Designing a minibinder against a Bacteroidales acyltransferase

The site considered here, on an acyltransferase from Bacteroidales, poses a problem of mixed chemistry. It is largely helical and rich in leucine and isoleucine, with an exposed tryptophan and several positively charged side chains alongside. A binder has to cover the oily surface while accommodating the polar groups, which are costly to strip of water unless they gain a new partner. All structures and outcomes below are computational predictions, and none has been tested by experiment.

The target sequence is: MNRILFYLLRLLAFISRSICAKWYMPLIMKAHKRVGVEFIGAPEYIHYDAFLDANPGNGGRLVIGNGCVISTKTVILTHDWSFLIGMRAINAEDIGFNDMAFKSVTIGEHSFIGAGAIVLPGTKIGKYCIIGAGAVIKGNIEDYSIMIGNPAKKYADVREWGEHLISKYDR

The starting design, a minibinder of 64 residues, is: SFDGLSPAERKAGRINAFDQMVDSAFQIVDIDNAGDKSDAAVARVEELTERLIRNAPILIELLQ

Predicted complex (target, then binder):
Amino acid sequence: MNRILFYLLRLLAFISRSICAKWYMPLIMKAHKRVGVEFIGAPEYIHYDAFLDANPGNGGRLVIGNGCVISTKTVILTHDWSFLIGMRAINAEDIGFNDMAFKSVTIGEHSFIGAGAIVLPGTKIGKYCIIGAGAVIKGNIEDYSIMIGNPAKKYADVREWGEHLISKYDR
Amino acid sequence: SFDGLSPAERKAGRINAFDQMVDSAFQIVDIDNAGDKSDAAVARVEELTERLIRNAPILIELLQ
């Protein structure tokens, strides 16, 4: 039942783009809320093919701030099963596996997640951040950061970049 | 049926049908999320599902 209703809402969202675009974001949000994604306010846009992994029952919460843009082919993860292999390699019991395997992700308000970016478990992205296309993000990302690459590095401050953009144009 | 309607009237009819499908889908999801399995909830879900089925041809048309 849960997956059927999720996919129904996504199908309706996809169709809404051609007949009644006002429903696109409400349908996308309803679908993701159903599978455990938490929203503060409303995102500006989430592409329908974005993979938003939420595991709130296991301690891997996904919280998306107001006004965020999540681009096509993004992957946001709140769990990592590779820890199972690490534990097996040292013959450890499954003590604490869920604590290792599930970690929350937060995305601060008005942040942009570029196409094909991967956000790893435990990542905290601040407000007004720009995550470059194809970037792989892990860790605590300071407010107003432009992050690029794999592993991602801070390229610039968003505010300085904004001032530079304005200086180029007569506004 | 939208036979005999202008292009604008046909578009308005499709938009209205789609709005009703979204409303039905939201209500079904809300009932399911609440975990309400009472006879009244089951009957309501059946009614809402029938509404979705009545409007299903519009989904097929829009996918073309």
């Amino acid at each position: 039942m849960n997956r059927i209703l999720f996919y129904l809402l996504r199908l309706l969202a996809f169709i809404s783009r051609s007949i009644c675009a006002k429903w696109y974001m409400p349908l996308i949000m309803k679908a993701h809320k159903r599978v455990g994604v938490e929203f503060i306010g409303a995102p500006e846009y989430i592409h329908y093919d974005a993979f938003l992994d939420a595991n709130p029952g296991n301690g891997g919460r996904l919280v998306i701030g107001n006004g965020c843009v999540i681009s096509t082919k993004t992957v946001i993860l709140t769990h990592d099963w590779s820890f199972l292999i690490g534990m097996r390699a040292i013959n450890a019991e499954d003590i604490g596996f869920n604590d290792m395997a599930f970690k929350s992700v937060t995305i601060g308000e008005h942040s942009f997640i570029g196409a094909g970016a991967i956000v790893l478990p435990g990542t905290k992205i601040g407000k007004y951040c720009i995550i470059g296309a194809g970037a792989v993000i892990k860790g605590n990302i300071e407010d107003y950061s432009i992050m690029i690459g794999n592993p991602a590095k801070k390229y610039a401050d968003v505010r300085e970049w904004g001032e530079h953009l304005i200086s180029k144009y007569d506004r | 049926s939208f036979d005999g309607l202008s292009p604008a009237e046909r578009k308005a009819g499709r938009i209205n049908a789609f709005d009703q499908m979204v409303d039905s889908a939201f209500q079904i999801v809300d009932i399911d999320n609440a975990g309400d399995k009472s006879d009244a909830a089951v009957a309501r879900v059946e009614e809402l599902t029938e509404r979705l089925i009545r409007n299903a041809p519009i989904l097929i048309e829009l996918l073309q």

At the start, the binder's first helix makes most of the contacts. Its F18, V22, F26, I28 and V29 lie against the target's hydrophobic surface, while its D19, D30, D32 and N33 supply salt bridges and hydrogen bonds. From the second helix, L59, L62 and L63 gather around the target's I15. Mutations always refer to the binder, and each variant is built on the best design so far and compared with it.

Should F18Y/N33R be made, predicted recognition of the target will deteriorate sharply. The binder's F18 normally sits among the target's L12, I15, S16, I19 and W23, and its N33 hydrogen bonds to the target's R34. The variant cannot be placed reliably, so its contacts are unknown. Tyrosine brings a hydroxyl into mostly oily surroundings, and arginine sets one positive charge near another. Either could be responsible.

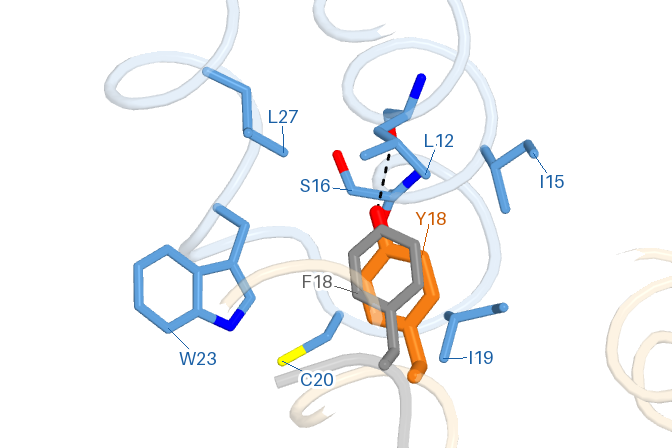
F18Y near the target's L12, I15, I19 and W23, with the old side chain in gray, the new one in orange and target residues in blue. Each close-up shows one of several predicted models, with close polar atoms joined by dashes; some don't hold up in repeat predictions, and the text doesn't count them.

In the D19S/V29S variant, predicted recognition is poorer than in the best design so far. The binder's D19 forms a salt bridge with the target's K22 and a hydrogen bond with W23, while its V29 touches the target's L5, L9 and K30. No dependable binding geometry emerges with the serines. One mutation removes a charge and the other removes hydrophobic surface, and their effects cannot be separated here.

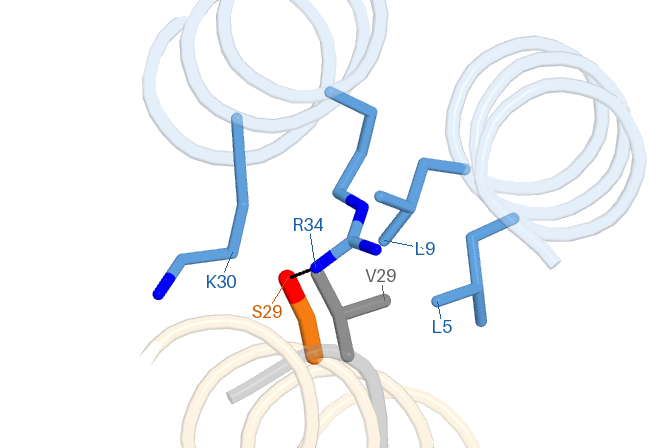
V29S with the target's L5, L9, K30 and R34.

Once I58L/L62M is adopted, the binder is expected to bind about as before. In the second helix, I58 only grazes the target's I19, and leucine there makes no lasting contact. M62 covers the target's I15 and I19 just as L62 does. Exchanging one flexible hydrophobic side chain for another seems to matter little here, and the starting design is kept.

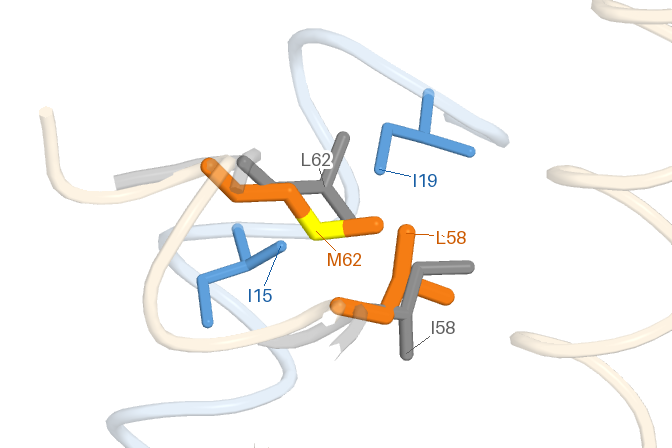
L62M and I58L beside the target's I15 and I19.

Next to the best design so far, the A25V/E46R variant is predicted to bind better. The binder's A25, in the first helix, scarcely reaches the target's L8, L9 and L12, whereas valine settles against them. Its extra methyl groups plausibly fill a gap over the leucines. Position 46 has no persistent target contact as either residue, so valine is the more evident explanation, although it is not tested alone. Both mutations are carried forward.

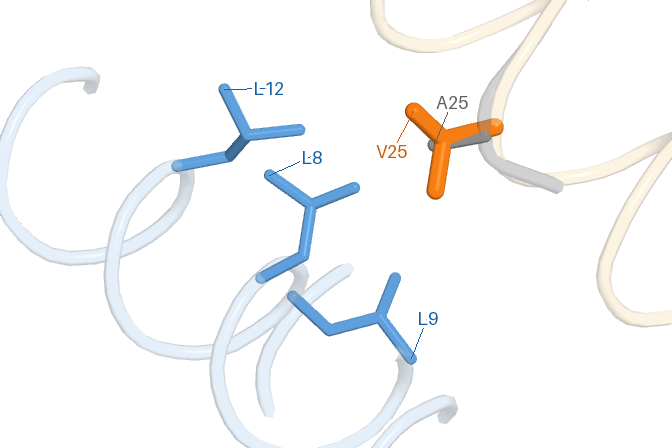
A25V facing the target's L8, L9 and L12.

F26Y renders the binder much less potent in predicted binding. The ring of the binder's F26 is surrounded by the target's L9, W23, P26, L27 and K30, and with tyrosine the complex has no well-defined arrangement. The only difference is a hydroxyl, which suggests that this pocket accommodates extra length or polarity poorly.

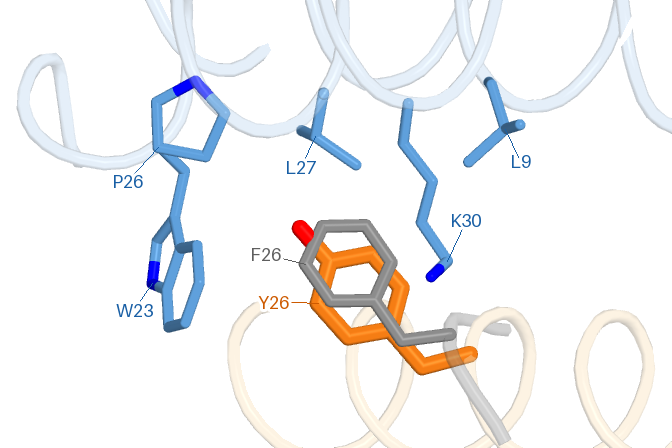
F26Y among the target's L9, W23, P26, L27 and K30.

With F18K/D19E introduced, the computed affinity falls steeply. No trustworthy pose is found. Lysine replaces the aromatic ring that lies between the target's L12, I19 and W23, and burying its charge there would be expensive. Glutamate keeps the negative charge that pairs with the target's K22, but extends it by a carbon. Lysine is the likelier culprit on chemical grounds, though glutamate may contribute.

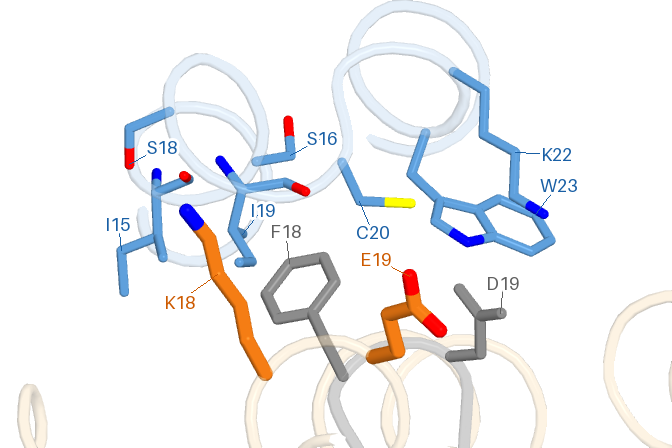
F18K and D19E, laid onto the earlier design's pose, near the target's I15, I19, K22 and W23.

Should V29L be made, modelled recognition will deteriorate greatly. The binder's V29 fits against the target's L5, L9 and K30, while the leucine variant has no convincing placement. Both residues are hydrophobic, so shape is the probable issue. Leucine branches one carbon farther from the backbone and may need more room than this spot offers.

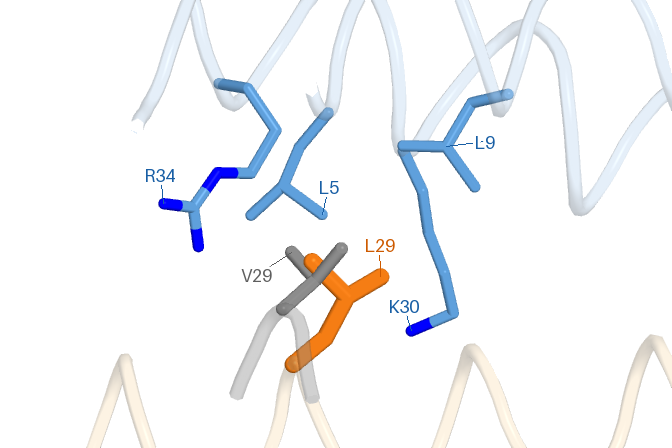
V29L beside the target's L5, L9, K30 and R34.

In the D19T/L52F variant, predicted recognition is improved over the best design so far. Threonine gives up the salt bridge to the target's K22, but keeps the hydrogen bond to W23 and also rests against that residue. In the second helix, L52 has no regular contact with the target, whereas F52 reaches the target's L8 and L12. The binder's I15 also gains contact with the target's C20. Both mutations add nonpolar contact, so either may deserve the credit, and the K22 salt bridge appears dispensable in this combination. They join A25V/E46R in the best design so far.

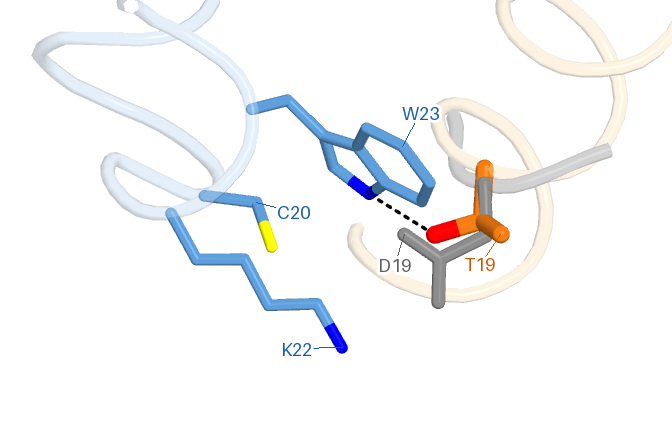
D19T with the target's C20, K22 and W23.

Once V29Y is adopted, the binder is predicted to bind far more loosely. In the current design, V29 touches the target's L5 and K30. Tyrosine lies instead against L9, K30 and R34, and its neighbors suffer: the binder's I28 and D32 lose the target's L5, and its N33 loses the hydrogen bond to R34. The large ring seems to push this end of the helix out of position, in keeping with the leucine result.

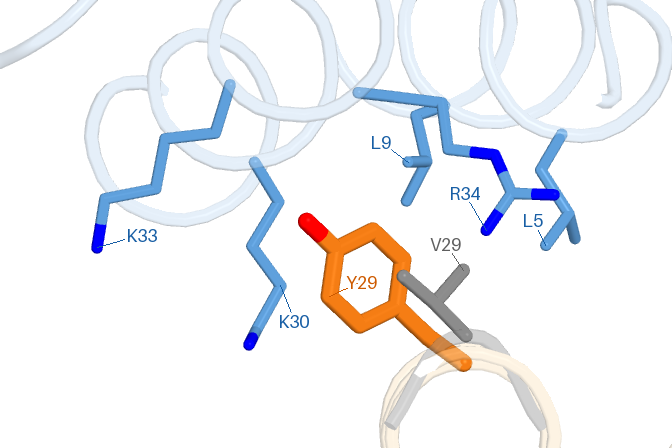
V29Y near the target's L5, L9, K30 and R34.

Next to the best design so far, the F26G/F52W variant is expected to bind far worse. Its position on the target is uncertain. Glycine removes the ring that occupies the pocket beside the target's P26 and L27, and it also tends to destabilize helices. Tryptophan enlarges the group lying on the target's L8 and L12. An emptied pocket could be explanation enough, so this variant says little about tryptophan at position 52.

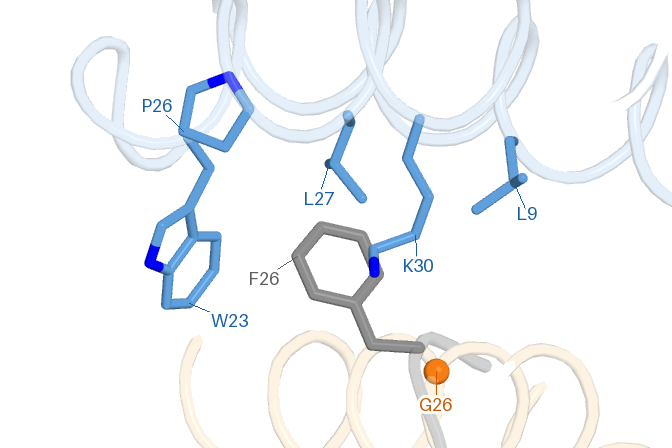
F26G with the target's L9, W23, P26, L27 and K30.

F26D/V29D renders the binder far less potent in modelled binding. Both aspartates form salt bridges with the target's K30, and D29 forms another with R34. The binder's D32 also picks up the target's M1. However, position 26 loses the target's L9, W23, P26 and L27, and position 29 loses L5. Farther along, the binder's T19 parts from W23 and its I15 from C20. Salt bridges near solvent compete with hydration, and here they apparently cannot repay the loss of hydrophobic burial.

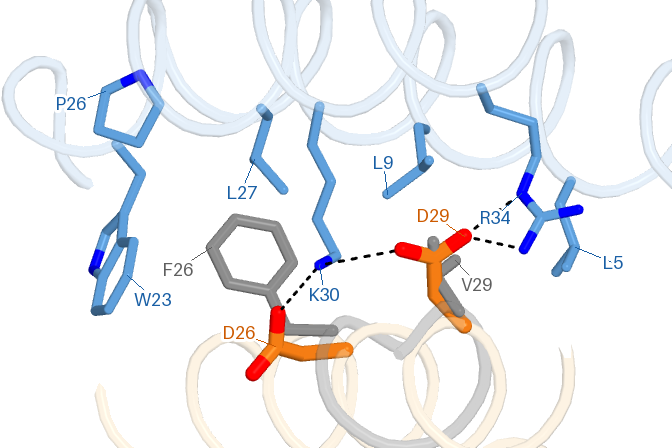
F26D and V29D with the target's L5, L9, W23, L27, K30 and R34.

With F26Y introduced again, now in the design carrying D19T/L52F, predicted affinity drops markedly. This time the contacts can be read. Tyrosine stays against the target's L9, W23, L27 and K30, and hydrogen bonds to the backbone of P26, a residue the phenylalanine simply rests on. Meanwhile the binder's T19 loses its hydrogen bond to W23, its F18 loses L27 and its I15 loses C20. Making room for the hydroxyl probably shifts the helix, so a new hydrogen bond has to be weighed against what it displaces.

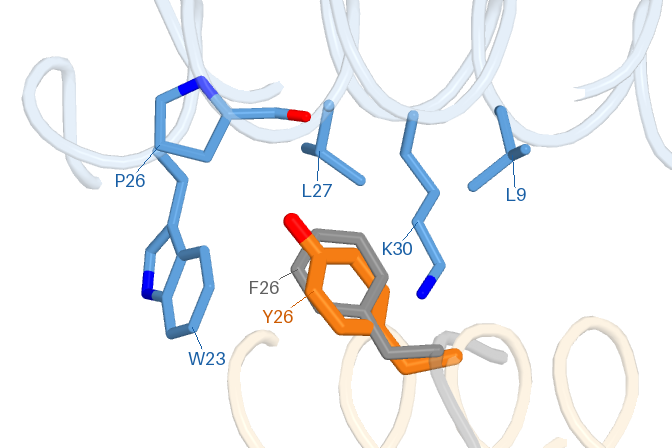
F26Y in the design carrying D19T/L52F, with the target's W23, P26, L27 and K30.

Should V22I be made, computed recognition will deteriorate severely. Isoleucine touches the target's W23 and L27, just as valine does. The losses are elsewhere: the binder's F18, one helical turn away, separates from those same target residues, and its D32 leaves the target's L5. A single added methyl group may act as a wedge where the surfaces already fit closely.

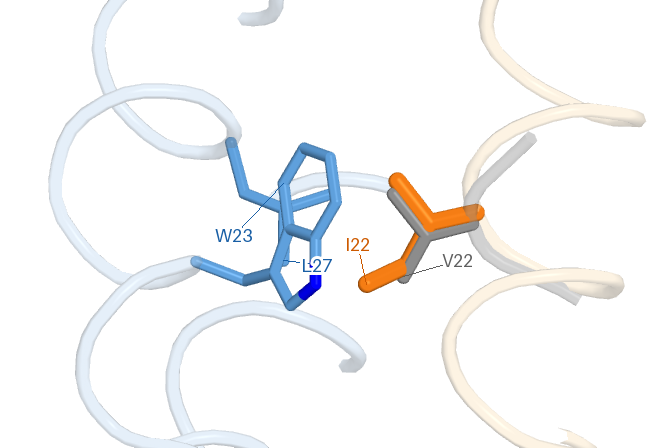
V22I against the target's W23 and L27.

In the V22A/F26N variant, predicted recognition is much poorer than in the best design so far. No clear docking arrangement remains. The binder's V22 and F26 together cover the target's W23 and L27. Alanine shrinks the first, and asparagine makes the second smaller and polar, which presumably leaves that patch poorly covered. The share due to alanine is unknown.

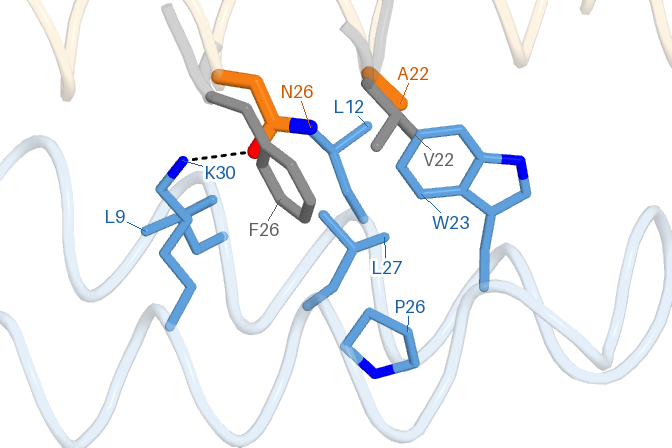
V22A and F26N near the target's L9, W23, P26, L27 and K30.

Once V22F/D32W is adopted, the binder is expected to bind much more loosely. The variant has no reliable pose. Phenylalanine puts a whole ring against the target's W23 and L27, where even isoleucine seems too large. Tryptophan at position 32 removes the salt bridge to the target's R34 and adds bulk beside L5. Crowding and the lost charge may both contribute.

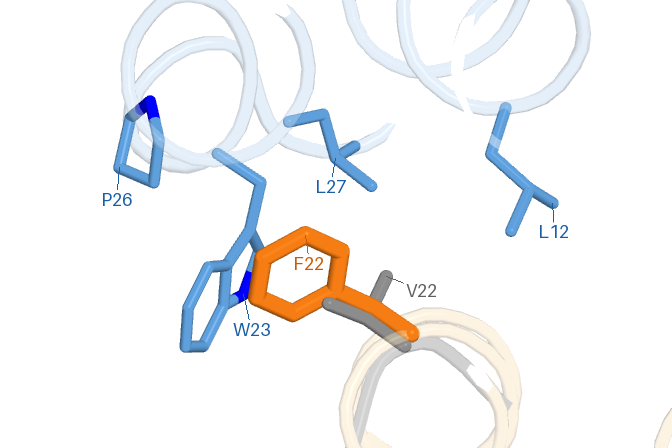
V22F, laid onto the earlier design's pose, with the target's L12, W23, P26 and L27.

Next to the best design so far, the F18I variant is predicted to bind far worse. The binder's F18 now spans the target's L12, I15, S16, I19, W23 and L27, and with isoleucine the binding mode is unresolved. Since this mutation stands alone, hydrophobicity by itself appears insufficient. A shorter, branched side chain probably cannot match the reach and flat face of the ring.

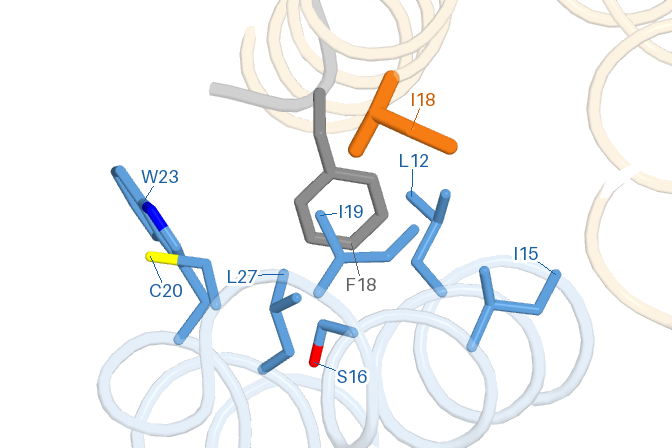
F18I among the target's L12, I15, S16, I19, W23 and L27.

P57R renders the binder more potent in predicted binding. Neither proline nor arginine at this position in the second helix keeps any contact with the target, so the contacts do not explain the gain. Proline lacks the backbone amide hydrogen used in helical hydrogen bonding, and replacing it might steady the helix, but that is conjecture. P57R is carried forward.

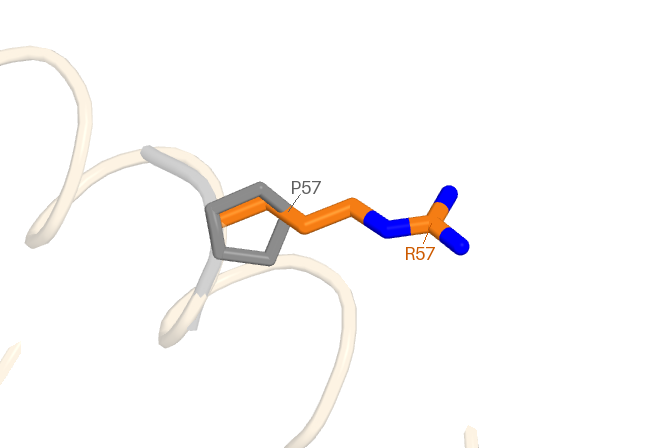
P57R, with no target residue close enough to be drawn.

With R14Q/F18Y introduced, the modelled affinity falls. The binder's position 14 only brushes the target's I19, whether arginine or glutamine. Y18 keeps most of the phenylalanine's contacts and hydrogen bonds to the backbone of the target's L12, but loses L27. The binder's K11 also gains a hydrogen bond to the backbone of the target's S18. These additions do not yield a better design, perhaps because the hydroxyl alters how the ring sits. Both variants containing F18Y fare worse, though neither isolates it.

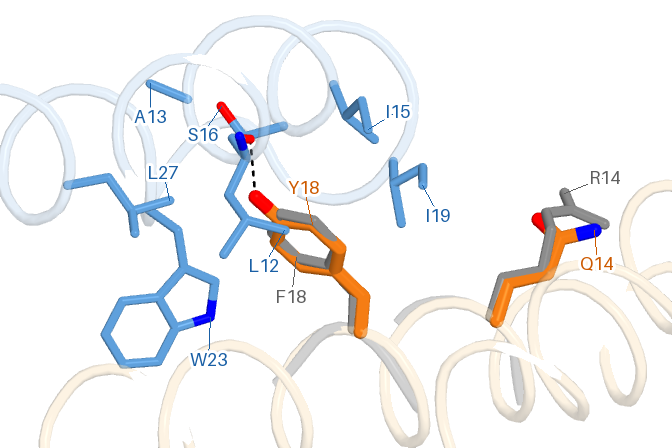
F18Y and R14Q near the target's L12, I15, S16, I19, W23 and L27.

Should V42K be made, predicted recognition will continue essentially unaltered. Position 42, in the binder's second helix, makes no sustained contact with the target as valine or lysine. The new charge presumably stays in solvent, and the mutation is not retained.

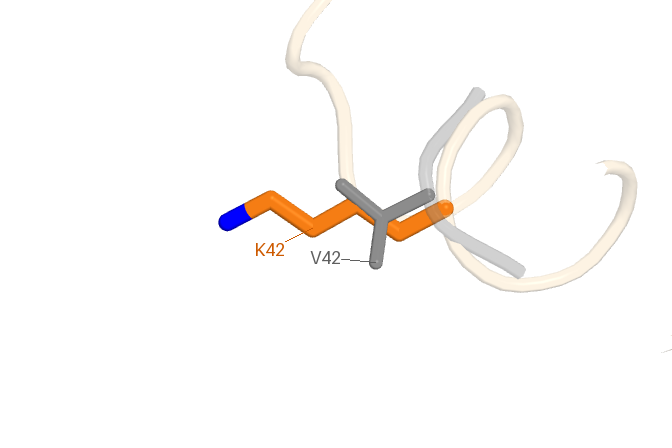
V42K, with no target residue near enough to appear.

The best design overall carries D19T/A25V/E46R/L52F/P57R. It is predicted to bind far better than the starting design, and its interface is modelled with confidence.

Its sequence is: SFDGLSPAERKAGRINAFTQMVDSVFQIVDIDNAGDKSDAAVARVRELTERFIRNARILIELLQ

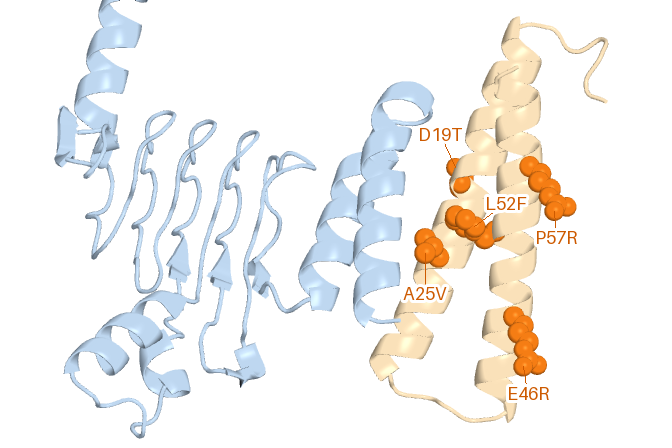
The final complex, with the target in pale blue, the binder in pale orange and the side chains that differ from the start as orange spheres.

For this target, the predictions favor a closely fitted hydrophobic stripe along the binder's first helix. Phenylalanine is preferred at position 18, between the target's L12, I19 and W23, and at position 26, among L9, P26, L27 and K30. Compact valines suit position 22, against the target's W23 and L27, and position 29, against L5 and K30. The binder's V25 and F52 extend the coverage over the target's L8 and L12, though each arrives together with another mutation.

Around this core, the favored design has T19 hydrogen bonding to the target's W23, D30 pairing with the target's K30, and D32 and N33 engaging the target's R34. Away from the interface, the predictions prefer arginine to proline at binder position 57. They argue against larger side chains at positions 22 and 29, against hydroxyls, charges or smaller residues in place of F18 and F26, and against trading hydrophobic fit for extra hydrogen bonds or salt bridges.